Engineer: The site on this putative cyclase/dehydrase from Nitrososphaera mixes greasy and aromatic side chains with positively charged ones. How does a binder cover the first kind while accommodating the second?

The target sequence is: MRRFSHAFAVDAPIDRVWAFYTDIGHLEIITPPEMGLKVVRCTTGRQLAEGTEVWLEGNLVVKSRWHSRITRLQPYVYVDEMLEGRFRVWKHTHSFEKAGSGTKVIDEIEYELQYGPLGKMLEGYAEKQLAKIFAHRKDATIKALR

The starting minibinder, 68 residues long, is: QLSIDELMDKINRLESRKDKRKVFQDYLNEVDAQLAEMKRKGKPEYVALRKVMLKILRETRRELFGEN

Structure prediction before any mutation:
């Protein structure tokens, strides 16, 4: 079991940031283009809700397809968990907190790859890929919410 | 089973280039065995995972020994 954390501040009110992140149409904007992310299907259209299921494809550590569920969504936190994919464990908690007139965006991921002994060999690589994803996400969020 | 970072730490603590190469080669052989088992079992992720593992190991070899 590995953990990854990332946080940043954006100069936008929390309700605006929440609306931005819970609209799945913005996922491609906040994901690095080289990941090639595509939302194949989302059971609730653009608006995420508790119980929403999403089918995705892209290069998340390894090029693959995966199926996830929003297991919790209540302002200002939502959680997605991988039901089928290359992670044996993937639990991503998205949290948002007021910070003055702006918002602190917090991402916490618990993960484990499905590759048995090879998964251990990939841990440093996985951490580096996640760091790149969230560096981009910070820049893209700030740009989008100007 | 060692992560790439743990392998690097282990190798960097050795003094002999010959010993460093032996430890790295033993690690390569273990990766080959794991990939061969995955292929034998018909795991659908084999192709994608092999590509990533070979890329990582090539980069690690270059960093340790200045080789491609």
């Amino acid at each position: 079991m590995r953990r990854f954390s990332h946080a940043f501040a954006v100069d936008a009110p929390i309700d605006r940031v929440w609306a931005f992140y819970t609209d799945i149409g913005h996922l491609e904007i906040i994901t690095p283009p080289e990941m090639g992310l595509k939302v194949v299907r989302c059971t609730t259209g653009r608006q995420l809700a508790e119980g929403t299921e999403v089918w995705l494809e892209g290069n998340l550590v390894v090029k693959s397809r995966w199926h996830s569920r929003i297991t919790r969504l209540q302002p200002y936190v939502y959680v997605d968990e991988m039901l089928e994919g290359r992670f044996r464990v993937w639990k991503h908690t998205h949290s948002f907190e007021k910070a003055g007139s702006g918002t602190k965006v917090i991402d916490e991921i618990e993960y484990e790859l499905q590759y048995g002994p090879l998964g251990k060999m990939l841990e440093g690589y996985a951490e580096k890929q996640l760091a790149k994803i969230f560096a981009h996400r910070k820049d893209a969020t700030i740009k989008a919410l100007r | 089973q060692l992560s790439i970072d743990e392998l690097m730490d282990k190798i960097n603590r050795l003094e002999s280039r010959k010993d460093k190469r032996k430890v790295f080669q033993d690690y390569l052989n273990e990766v080959d065995a794991q990939l061969a088992e995955m292929k034998r079992k018909g795991k659908p992720e084999y192709v994608a995972l092999r590509k990533v593992m070979l890329k990582i190991l090539r980069e690690t070899r270059r960093e340790l020994f200045g080789e491609n």

Analyst: We can compare each variant with the best design so far, the reference. All structures and binding changes here are computed predictions, not measurements.

Engineer: Take S3Q with L35F. The binder's loop residue S3 rests against target K120, and its L35, in helix 2, against target L118. Is this variant predicted to be the better binder?

Analyst: No, it is predicted to be comparable, and the reference stays. Q3 hydrogen-bonds to target R2 and the backbone of G124, while F35 still meets L118. Binder E6 loses its salt bridge to K120, so gains and losses may cancel.

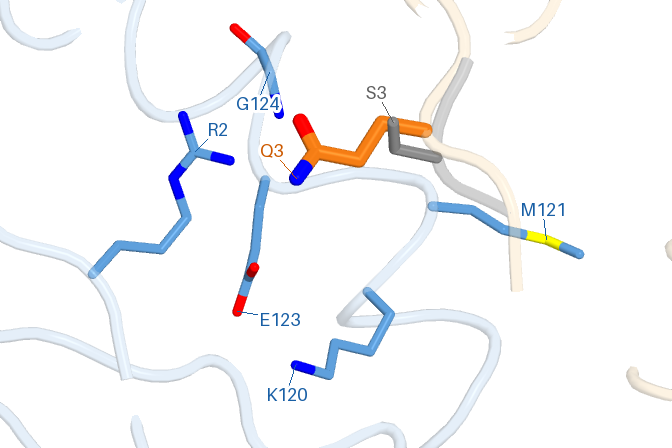
S3Q with target R2, K120, M121, E123 and G124, showing the old side chain in gray, the new in orange and target residues in blue. The close-ups each come from a single predicted structure, whose polar contacts are dashed; the text counts only contacts that most of the models share.

Engineer: In binder helix 3, E45 forms a salt bridge with target R86. Is E45D a poorer binder than the reference?

Analyst: No, it is predicted to bind better and becomes the reference. D45 keeps the salt bridge and adds packing and a hydrogen bond with target Y115. Binder A48 and L49 also reach target V62 and L122, respectively. The shorter acid probably lets the helix settle closer.

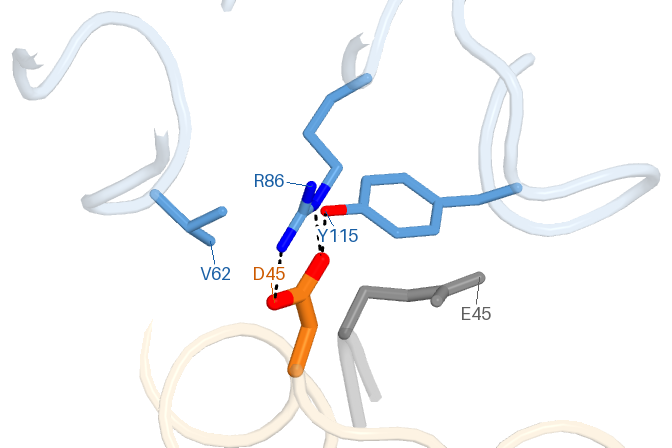
E45D with target V62, R86 and Y115.

Engineer: Q1, in the binder's opening loop, lies against target P117. Does Q1M sacrifice binding strength?

Analyst: No, predicted strength improves, and the swap is carried forward. M1 touches target L118 as well as P117. A flexible, nonpolar side chain plausibly suits these hydrophobic neighbors better than an amide does.

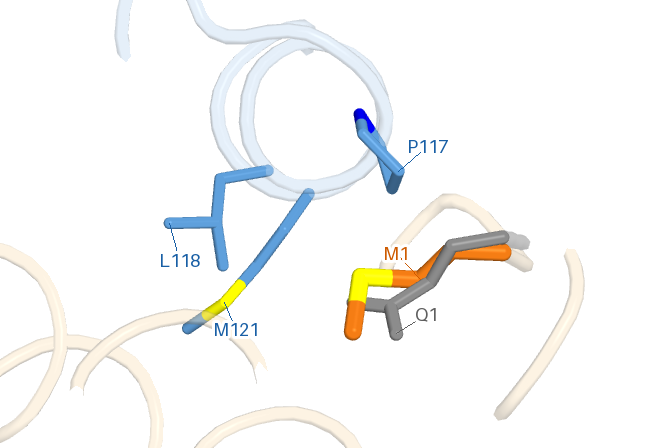
Q1M with target P117, L118 and M121.

Engineer: M1R replaces that methionine on target P117 and L118. Would adopting it improve our hit?

Analyst: No, it is a predicted setback, so M1 stays. R1 retains only P117, and binder I4 and I56 lose target M121, although other contacts form. A charged group seems a poorer match for this greasy edge.

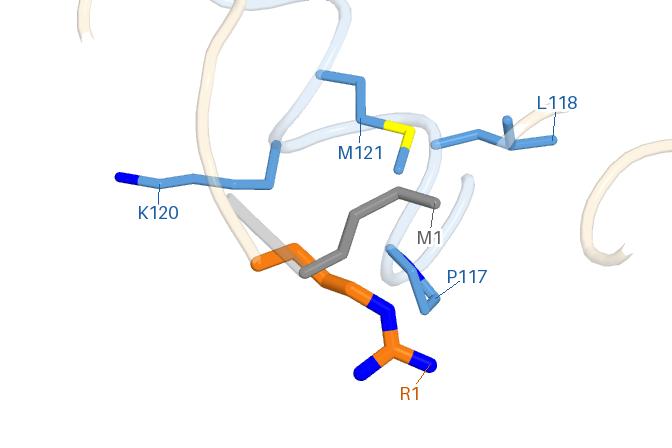
M1R with target P117, L118, K120 and M121.

Engineer: Binder D45 now touches target V62, pairs with R86 and hydrogen-bonds to Y115. Is the D45I version better than the reference?

Analyst: No, its predicted binding is far poorer, and D45 stays. The variant cannot be placed reliably on the target, so its contacts are unknown. Isoleucine can supply neither the salt bridge nor the hydrogen bond, which is the likely cost.

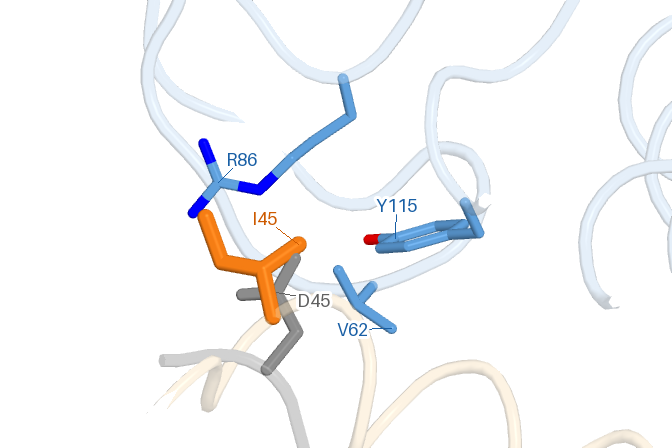
D45I laid onto the earlier design's pose, with target V62, R86 and Y115.

Engineer: D45M changes the same partner of R86 and Y115, while M53Y changes a helix 3 residue lying on target L118, M121 and L122. With both, does the binder become less sticky?

Analyst: Yes, it is predicted to be far less sticky, and neither swap is kept. No trustworthy binding arrangement emerges. Losing the acid could be enough, given D45I, so the tyrosine cannot be judged separately.

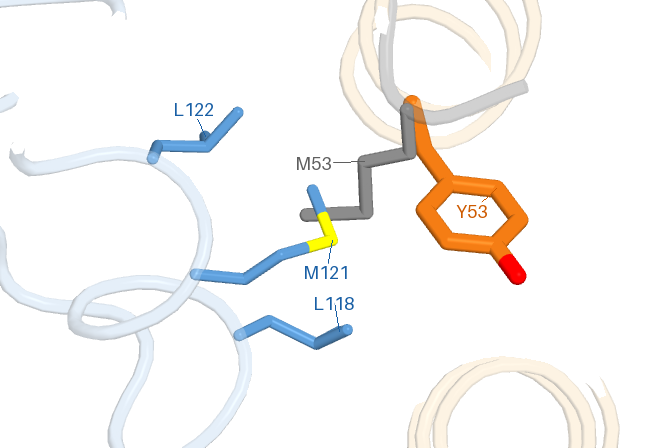
M53Y with target L118, M121 and L122.

Engineer: Consider K43H with M53G. Binder K43 sits in a loop without a consistent target partner, and M53 covers target L118, M121 and L122. Is this variant predicted to bind better?

Analyst: Yes, it is predicted better, and both swaps enter the reference. H43 rests on target Y115, while G53 only grazes M121. Binder L49 gains L118, and I56 shifts from M121 to L122. The new histidine contact may help, or removing the methionine may let its neighbors repack, but neither swap can take the credit alone.

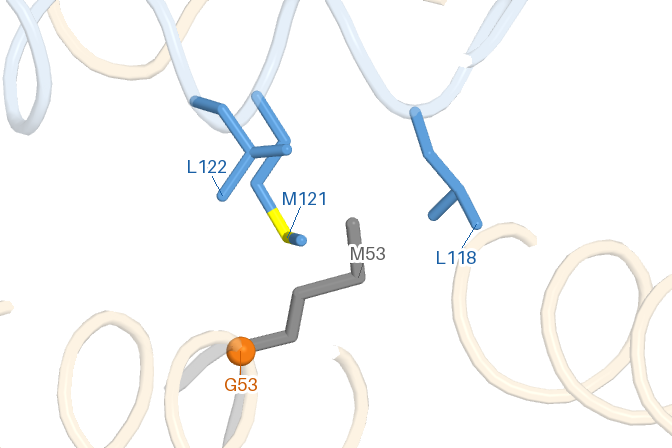
M53G with target L118, M121 and L122.

Engineer: L49, in binder helix 3, now spans target Y115, L118 and L122. Is L49R a poorer binder than the reference?

Analyst: Yes, far poorer in the prediction, so L49 remains. Its placement is too uncertain to read contacts from. Arginine would presumably put a charge amid hydrophobic side chains, where giving up water is costly.

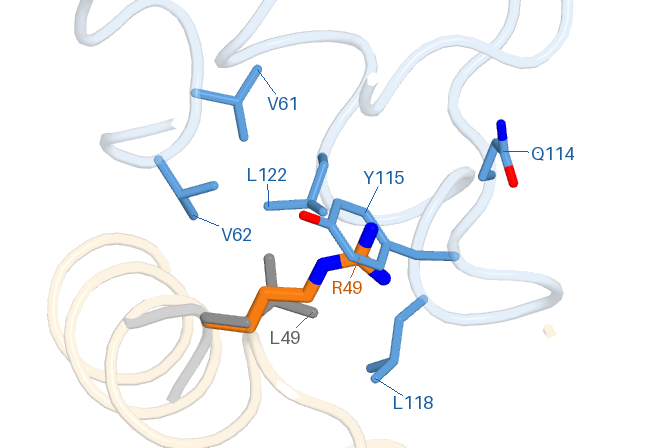
L49R laid onto the earlier design's pose, with target V61, V62, Q114, Y115, L118 and L122.

Engineer: K55, on the same binder helix, has no lasting contact with the target. Does K55R sacrifice strength?

Analyst: No, computed strength is preserved, though without a gain the reference keeps K55. R55 merely brushes target Y125. Exchanging one positive side chain for another at the margin probably changes little.

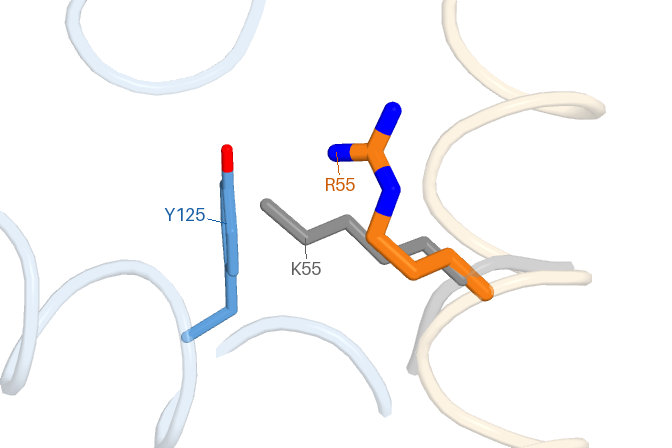
K55R with target Y125.

Engineer: Its neighbor I56 sits against target L122 and Y125. Would moving to I56V improve our hit?

Analyst: Yes, it is a predicted improvement and becomes the reference. V56 keeps Y125 but gives up L122. Binder Y27 regains a contact with target M121, while M1 loses L118. The smaller side chain may ease the fit between helices, though the contacts alone do not explain the gain.

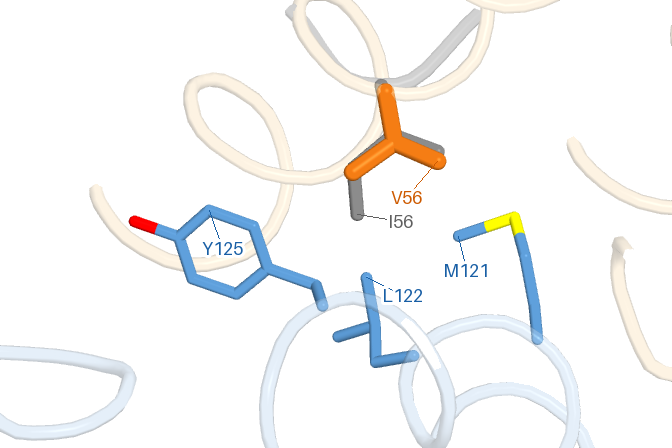
I56V with target M121, L122 and Y125.

Engineer: M38, in binder helix 2, leans on target Y115. Is the M38E version the better binder?

Analyst: No, it is predicted to be much poorer and is dropped. E38 loses Y115 and scarcely reaches target L118, and binder L49 loses L122. A salt bridge appears between binder D5 and target R2, apparently without compensating. The aromatic ring likely favors methionine's nonpolar surface over a carboxylate here.

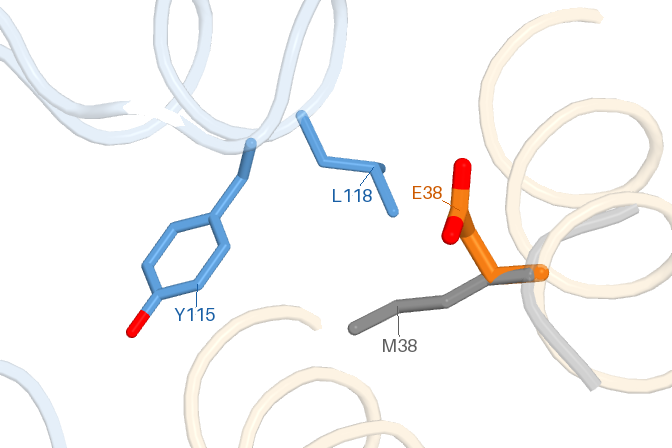
M38E with target Y115 and L118.

Engineer: Binder L35 contacts target L118. With L35K, does the binder become less sticky?

Analyst: Yes, it is modelled as less sticky, so leucine stays. K35 still reaches L118, but binder L49 trades target L118 and L122 for V62. The charge may disturb the surrounding packing, which would fit nonpolar phenylalanine being tolerated alongside S3Q.

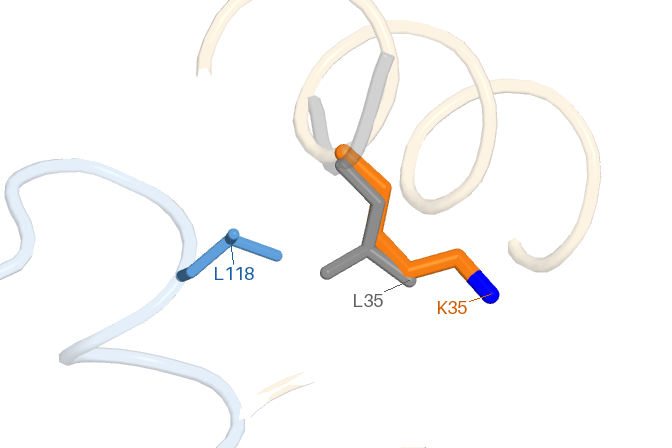
L35K with target L118.

Engineer: Y27, in binder helix 2, lies against target M121. Is Y27W predicted to be the better binder?

Analyst: No, it is predicted far worse, and Y27 is retained. W27 still meets M121, and binder M1 even gains contact with target L118 and a backbone hydrogen bond to K120. These contacts do not explain the drop, though the larger ring may fit awkwardly.

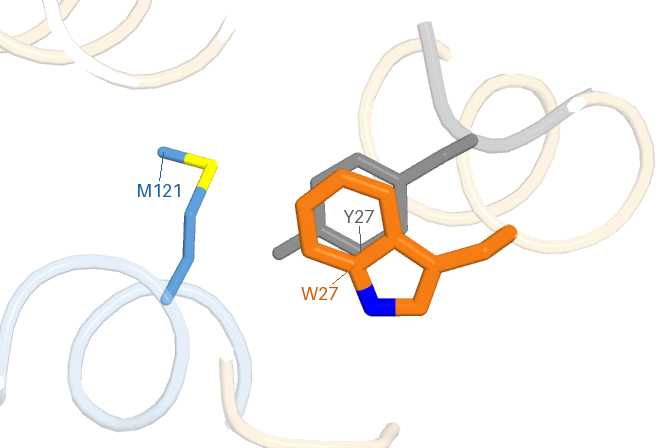
Y27W with target M121.

Engineer: Binder D45 holds its salt bridge to target R86 and hydrogen bond to Y115. Is D45L a poorer binder than the reference?

Analyst: Yes, it is expected to bind far more poorly, so aspartate stays. L45 touches both residues but makes neither polar bond, and nearby packing shifts, with binder M38 losing Y115. Together with D45I, this suggests that filling the space cannot replace the acid's chemistry.

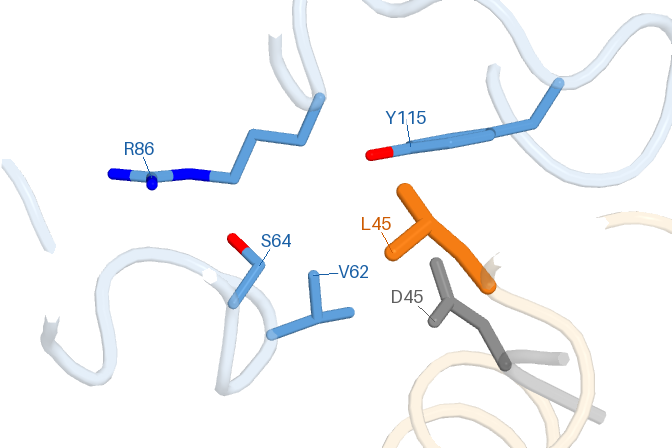
D45L with target V62, S64, R86 and Y115.

Engineer: Take I4L with Q34D. I4, in binder helix 1, touches target M121, and Q34, in helix 2, touches target P117 and L118. Does the pair sacrifice strength?

Analyst: Yes, predicted strength falls, and neither swap is adopted. L4 keeps M121, while D34 keeps L118 but loses P117. Aspartate's shorter reach may be responsible, but a cost from I4L cannot be excluded.

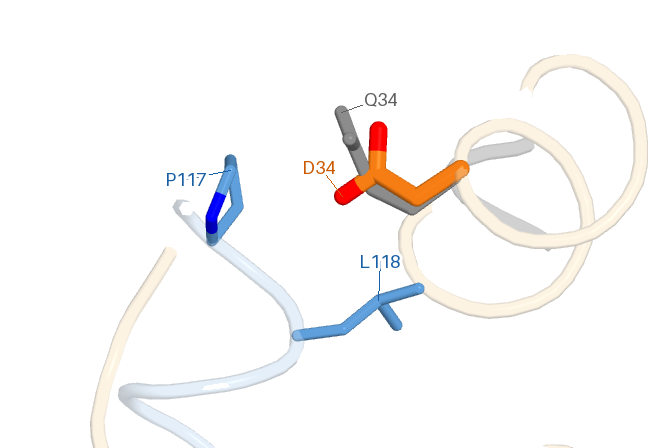
Q34D with target P117 and L118.

Engineer: Q34E alone changes that same glutamine on target P117 and L118. Would it improve our hit?

Analyst: No, it is predicted to be a lateral change, and Q34 stays. E34 maintains both contacts. Negative charge therefore seems acceptable here when the side chain keeps its length.

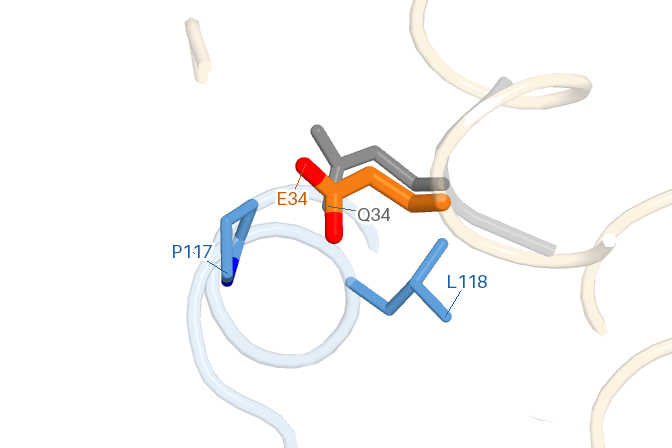
Q34E with target P117 and L118.

Engineer: Which design comes out best overall?

Analyst: The one carrying Q1M, K43H, E45D, M53G and I56V. It is predicted to bind far better than the start, with a confidently modelled interface.

Its sequence is: MLSIDELMDKINRLESRKDKRKVFQDYLNEVDAQLAEMKRKGHPDYVALRKVGLKVLRETRRELFGEN

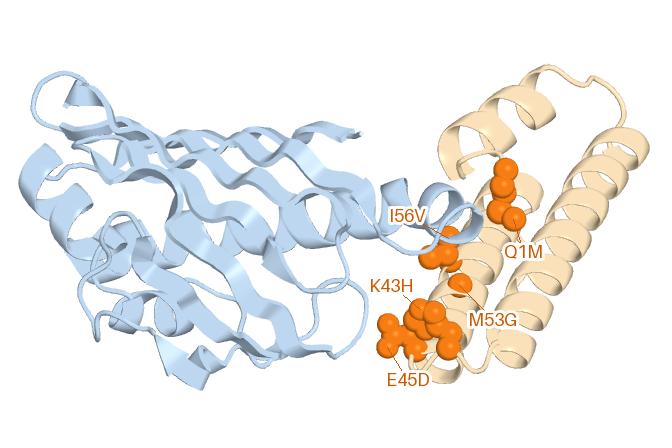
The whole final complex, with the target pale blue, the binder pale orange and side chains that differ from the start as orange spheres.

Engineer: So what does this target want from a binder?

Analyst: The predictions favor a largely nonpolar face with a short acid beside it. That acid is binder D45, which engages both target R86 and Y115. Binder L49 spans target Y115, L118 and L122, supported by M38 on Y115 and L35 on L118. Binder Y27, I4, V31 and L57 surround target M121, while V52 and V56 cover target Y125.

On the binder, they also favor methionine at 1, valine over isoleucine at 56, and histidine at 43 together with glycine at 53. Position 34 accepts glutamine or glutamate, and 55 lysine or arginine. They argue against hydrophobic replacements at 45, tryptophan at 27, arginine at 1 or 49, lysine at 35 and glutamate at 38.